The target was a fibronectin type-III domain-containing protein from Geobacteraceae.

Target sequence: MLLGTGFDVKPVVKSSNAAYYLGAPGNFRVSRSEVSGELMVTATREKFAASYYLEICEGDVTEEGWKPVDTYVRCFRIVVAGLVPGKRYTFRIRGIGSKGVGPWATSATIMCV

Starting nanobody, numbered sequentially along the chain: QVQLVETGGGLVQTGGSLRLSCKASGRTSGIIQMGWFRQAPGKERDFVAKIKWVLGTTTYADSVKGRFTISRDNASNMVYLLMNNLKPEDTAVYYCAAMEPSPYPADYIEGYTYWGQGTQVTVSS

Modelled complex:
């Protein structure tokens, strides 16, 4: 339906259109699972994230040490398998939204068992 | 930012083998997965196999399971598809593809941003 032809017709903006914001996923943490060679990471979801991108670093955390793991629909109870018992790992996670990526959240370092 | 070049296609008899190679160059550090797809004449592009770049987990289409093997060489930025026991229905243009992080999860073809030019595989009876 086409309404009037006024050039200065302005839409009424309601507060129901929340501003886009994509922060670091909250409460990001790593824990051991019941399976050797696996670690589990968990974060609080971000409202505007369509997916979450996870990276892993073995040993000491360095800029060069971050390697991609995968993207996920959910950031709750992500299981990362195929790790080496006795090695130490650190994770970082960020949301990906329609307007780009959010900031990283970084976990504590944990030894895989 | 990533360029992919396939090699290794050709003509082979039924029951034969081929090994496809895909060289990734450019800014490859953001790649999370690489995969092989194929397109037969008049058909849609179909998934064949994929591999997680760092941890090496593989996934195969049912039609190629047990016959095809995807692998990678991190040092050379190469991905391979070893195709054994080839059948005429495997005839297609085979494409290498790479996925960077995107709003699409890793199971979605729309997340594959980079594609090679394709290499023809023809399996004669």
């Amino acid at each position: 339906m086409l309404l009037g032809t006024g050039f200065d017709v302005k839409p009424v903006v309601k507060s129901s259109n929340a501003a886009y914001y994509l922060g670091a996923p909250g409460n990001f943490r790593v824990s051991r699972s019941e399976v050797s060679g696996e670690l589990m990471v968990t974060a609080t979801r971000e409202k505007f994230a369509a997916s979450y991108y996870l990276e892993i670093c073995e040993g000491d955390v360095t800029e060069e040490g971050w390697k991609p793991v995968d993207t996920y629909v959910r950031c709750f109870r992500i299981v990362v398998a195929g790790l080496v018992p006795g090695k130490r790992y650190t994770f970082r996670i960020r949301g990906i939204g329609s307007k780009g990526v959010g900031p990283w959240a970084t976990s504590a370092t944990i030894m895989c068992v | 930012q990533v360029q992919l070049v396939e090699t290794g296609g050709g003509l082979v008899q039924t029951g034969g083998s081929l090994r496809l190679s895909c060289k990734a160059s450019g800014r490859t550090s953001g790649i999370i997965q690489m995969g092989w797809f194929r397109q037969a004449p008049g058909k849609e592009r179909d998934f064949v196999a994929k591999i997680k770049w760092v941890l090496g987990t593989t996934t195969y289409a049912d039609s190629v399971k047990g016959r095809f093997t995807i692998s990678r060489d991190n040092a050379s930025n190469m991905v391979y598809l070893l195709m054994n026991n080839l059948k005429p229905e495997d005839t297609a243009v085979y494409y290498c593809a790479a996925m960077e992080p995107s709003p699409y999860p890793a199971d979605y073809i729309e997340g594959y941003t980079y594609w090679g030019q394709g290499t023809q595989v023809t399996v004669s009876s």

All structures, and the effect of each sequence change, were inferred from computed models of the interface rather than measured.

The first round tested G111A in the binder's CDR3, and predicted binding was essentially unchanged. Neither glycine nor alanine made a steady contact with the target, so the added methyl group apparently had nothing to act on. The starting design remained the template.

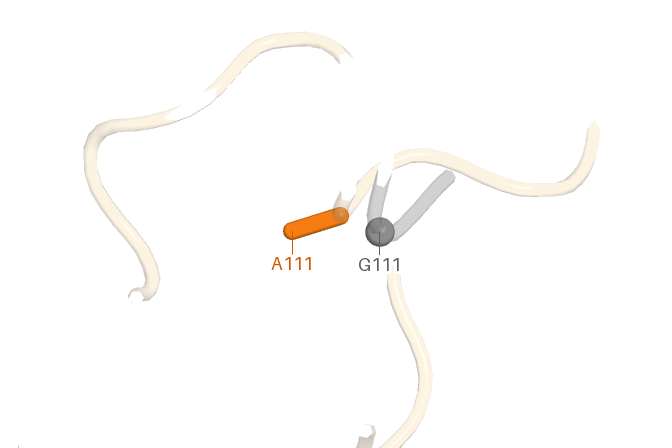
G111A, with no target residue near enough to draw; in the close-ups the old side chain is gray, the new one orange and target residues blue. Each close-up shows one of several predicted models, with close polar atoms joined by dashes; some don't hold up in repeat predictions, and the text doesn't count them.

P105H, also in CDR3, brought a large predicted loss. The proline had rested against V73, in a loop of the target, and with histidine the model could no longer place the binder confidently. A compact nonpolar ring probably suited that valine better than a larger, polar one.

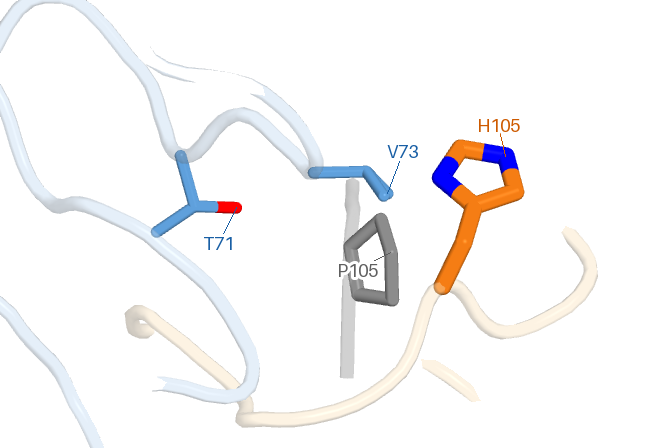
P105H, with target T71 and V73.

With P101T, predicted binding fell sharply. This CDR3 proline had packed against Y53 on a target strand, and the variant had no reliable docking. Proline sits well against aromatic rings and restrains its own backbone, and threonine may have given up both advantages.

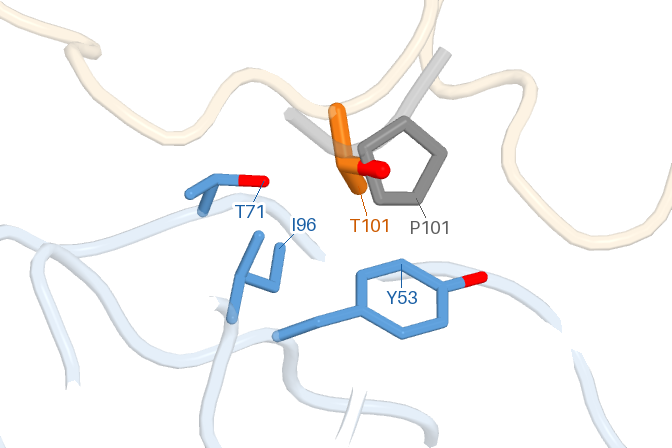
P101T, with target Y53, T71 and I96.

A106G in CDR3 made little difference to the prediction. The binder shifted, the backbone hydrogen bond from residue 106 to target T71 disappeared, and binder I32 also left T71. Those contacts therefore seemed dispensable, but with nothing gained the template was kept.

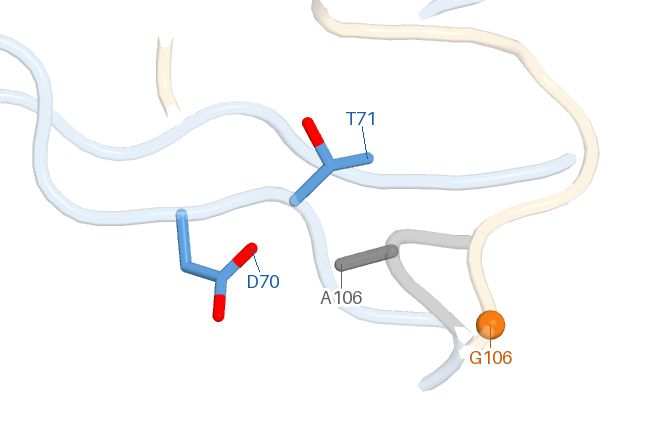
A106G, with target D70 and T71.

Next came P101D, a heavy predicted loss. The packing on target Y53 again gave way to an uncertain pose. A carboxylate is costly to bury against an aromatic ring, but since neutral threonine had also fared badly, the missing proline was the likelier common cause.

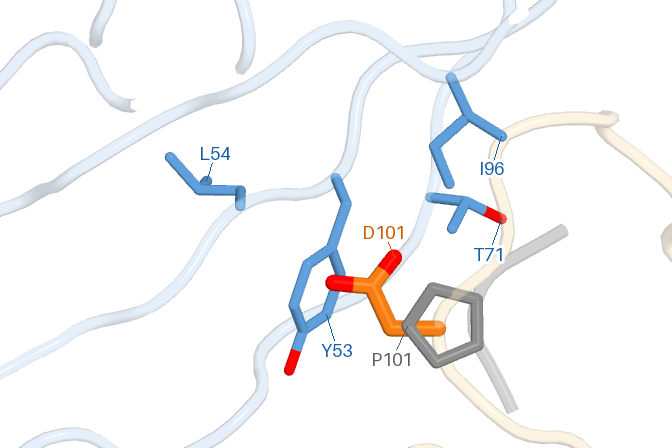
P101D laid onto the earlier design's pose, with target Y53, L54, T71 and I96.

The combination I31R/I32L/L55W/S102V produced a large predicted loss, and no trustworthy complex emerged. In the template's CDR1, I31 had only grazed target P68, while I32 lay against Y53, P68 and T71. L55 in CDR2 had lightly touched target V69, V80, A81 and L83, and S102 in CDR3 had made a backbone hydrogen bond to target S51. Tryptophan may have crowded its hydrophobic patch, or reshaping I32 may have spoiled a close fit, but no single substitution could be blamed.

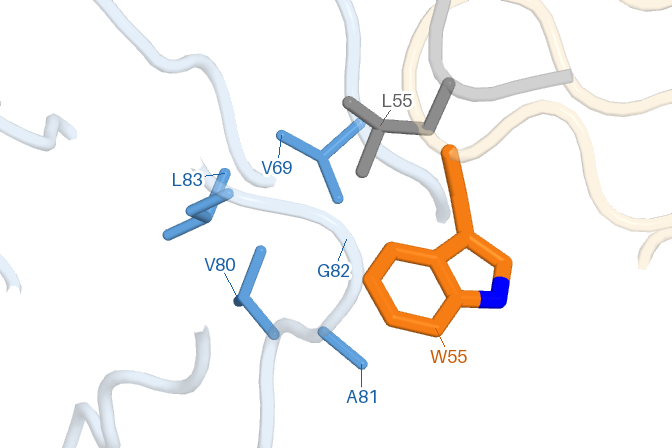
L55W laid onto the earlier design's pose, with target V69, V80, A81, G82 and L83.

Q33K in CDR1 gave a clear predicted gain. Glutamine had barely reached target D70, whereas lysine formed a salt bridge with it, joining the one already made by binder K52. A second positive charge at this aspartate plausibly outweighed the accompanying loss of I32's packing and A106's hydrogen bond at target T71. This variant became the template.

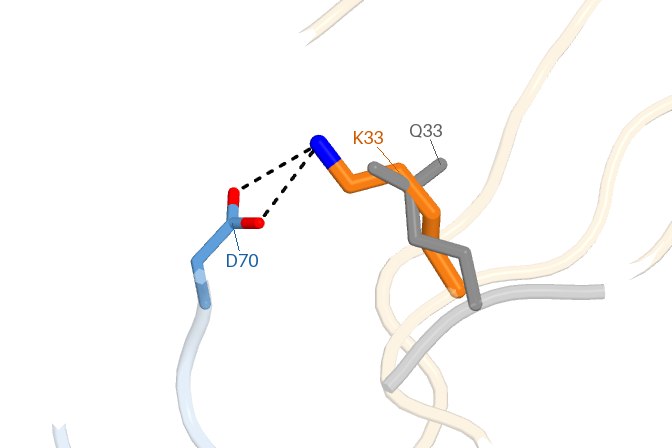
Q33K, with target D70.

Y104T in CDR3 left predicted binding about where it was. The tyrosine had only brushed target S51, and threonine made no steady contact. Binder K52 also stopped packing against target D70, at no evident cost. The aromatic ring seemed to contribute little, and the substitution was not carried forward.

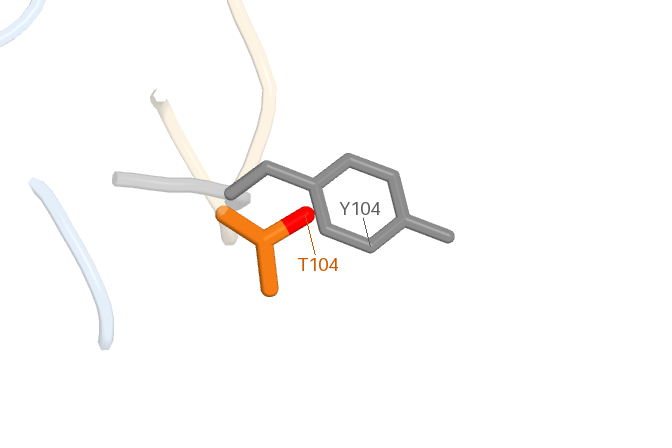
Y104T, with no target residue near enough to draw.

A steep predicted loss followed K52G in CDR2. Lysine had both packed against target D70 and paired with its charge, and without that side chain the binder found no convincing position. K33 was still present, so it apparently could not substitute for the long, basic residue at 52.

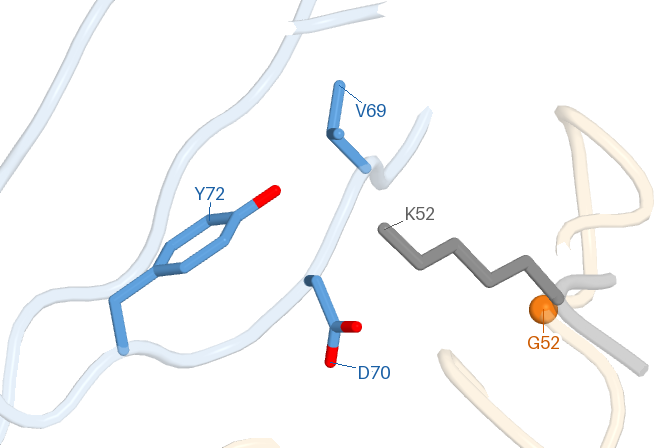
K52G, with target V69, D70 and Y72.

L55G/S102D/P103N/P105N also came out as a large predicted loss. In the template, L55 had packed on target L83, the S102 backbone had bonded to S51, and P103 and P105 had rested on the target's I96 and V73. The variant could not be docked with confidence. Giving up three nonpolar contacts and probably loosening CDR3 would explain this, though the individual effects were not separable.

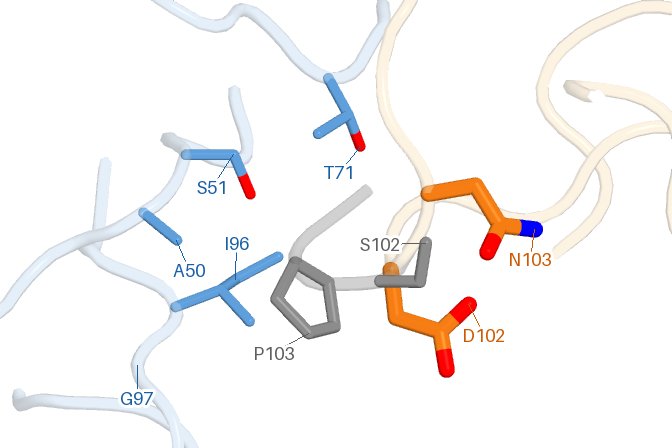
S102D and P103N, with target A50, S51, T71, I96 and G97.

A106S yielded a plain predicted gain and was adopted into the template alongside Q33K. By this stage alanine made no steady contact with the target, and neither did serine, so the contacts did not explain the result. An effect on the conformation or solvation of CDR3 was possible, but only a guess.

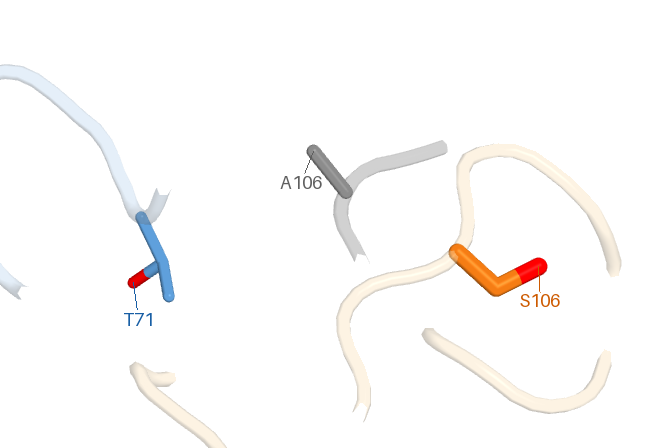
A106S, with target T71.

Predicted binding dropped a long way with I32W/V54T/L55S/S102Y. In this template I32 had lain against target D70, V54 in CDR2 against K67 and P68, and L55 against L83, while S102 kept its backbone bond to S51. No dependable pose remained. The set put bulky aromatics at two contact positions and made two hydrophobic CDR2 residues polar, and either kind of change could have been responsible.

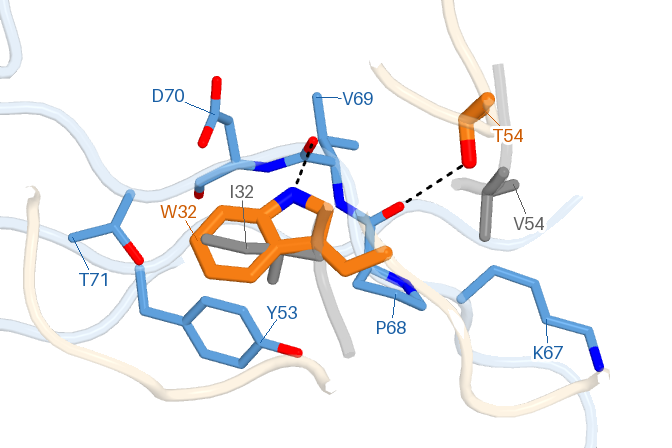
I32W and V54T, with target Y53, K67, P68, V69, D70 and T71.

For K52G/P101F/P105F/G111T the outcome was a severe predicted loss, with the binder's placement unresolved. K52 had supplied a salt bridge to target D70, P101 had packed on Y53, and P105 had come to lie against S51, T71 and V73. G111 had no steady partner. Because K52G alone had been so damaging in an earlier template, this round said little about whether phenylalanine could replace either proline.

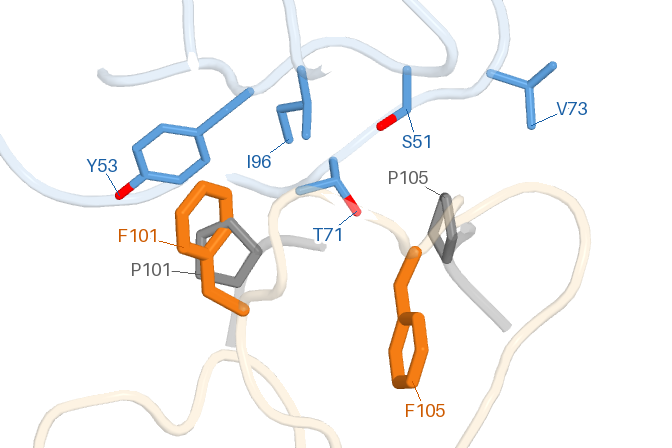
P101F and P105F, with target S51, Y53, T71, V73 and I96.

L55T on its own caused a large predicted loss. The binder still docked, but where leucine had packed against L83 in a target loop, threonine merely skimmed V80, A81 and G82. Being shorter and partly polar, it probably could not cover this hydrophobic patch. Leucine's reach seemed to matter here, although its contact had looked marginal in the starting design.

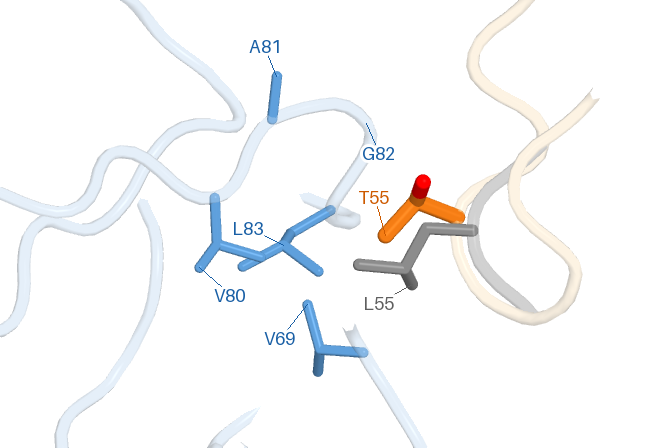
L55T, with target V69, V80, A81, G82 and L83.

P103G likewise cut predicted binding substantially. The proline had packed on target I96 and made a backbone hydrogen bond to S51, whereas glycine had only faint contact with A50, S51 and I96. Binder P105 also came away from target S51 and T71, and binder I32 regained T71 without making up the difference. The ring probably served both as a hydrophobic contact and as a brace for CDR3.

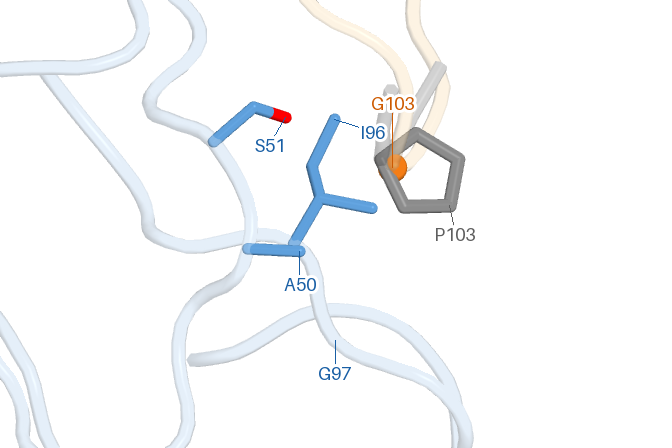
P103G, with target A50, S51, I96 and G97.

K33G/K52R/Y108L/I109P delivered a clear predicted gain and became the template. Glycine at 33 gave up its salt bridge to target D70, but R52 kept the bridge from CDR2 and also packed against the aspartate, and binder K50 formed a new bridge to it. D70 thus still had two basic partners. Arginine's broad guanidinium group suits a carboxylate, and removing the side chain at 33 may have made room for K50. CDR3 positions 108 and 109 had no steady target contact before or after, while P105 lost its packing on target S51 and T71. None of the four substitutions was tested alone, so the gain belonged to the set.

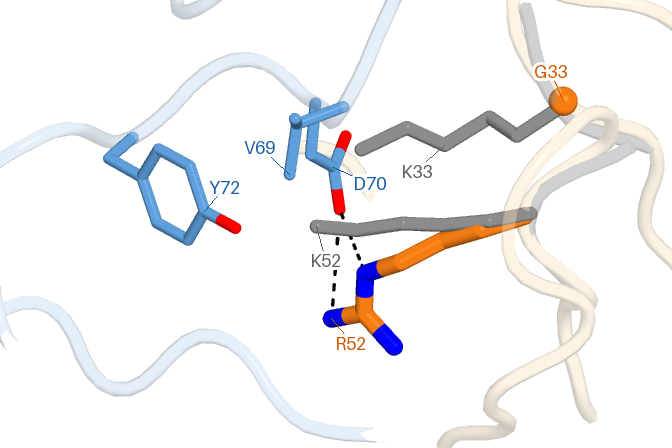
K52R and K33G, with the old binder laid onto the new pose beside target V69, D70 and Y72.

That variant was the best of the run, with a confidently modelled interface and a large predicted gain over the start, from which it differed by Q33G/K52R/A106S/Y108L/I109P.

Final sequence: QVQLVETGGGLVQTGGSLRLSCKASGRTSGIIGMGWFRQAPGKERDFVAKIRWVLGTTTYADSVKGRFTISRDNASNMVYLLMNNLKPEDTAVYYCAAMEPSPYPSDLPEGYTYWGQGTQVTVSS

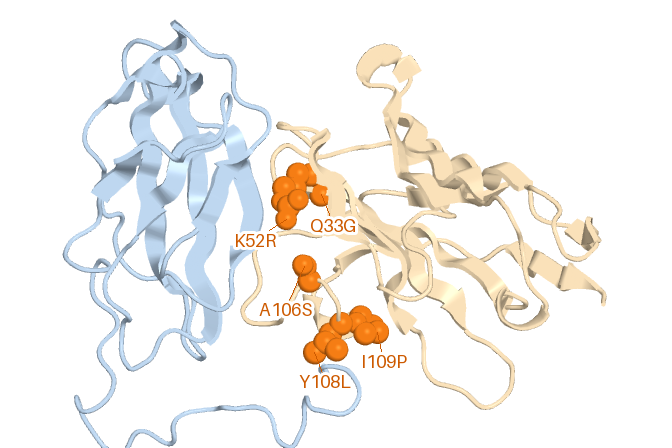
The whole final complex, with the target pale blue, the binder pale orange and the side chains that differ from the start as orange spheres.

For this target, the predictions favored a binder that meets D70 with positive charge and surrounds it with close nonpolar packing. That meant a long basic side chain at binder position 52, lysine or arginine, supported by a second one at 33 or 50. In CDR3 they favored prolines at 101, 103 and 105, against target Y53, I96 and V73 respectively, with the backbone of S102 bonded to target S51. In CDR2 they favored leucine at 55, reaching target V69 and L83. The final interface also had binder I32 on target Y53, P68 and D70, V54 on K67 and P68, and T57 on A81, though none of these positions was varied alone.

The changes to avoid were removing the basic side chain at 52, putting a shorter polar residue at 55, and exchanging the contact prolines for polar residues or glycine. Bulky aromatics at contact positions appeared only in combinations with predicted losses, so their own effect stayed uncertain. Contacts with target T71 seemed expendable, binder positions 104 and 111 tolerated the single substitutions tried, and serine was preferred to alanine at 106 for no visible reason.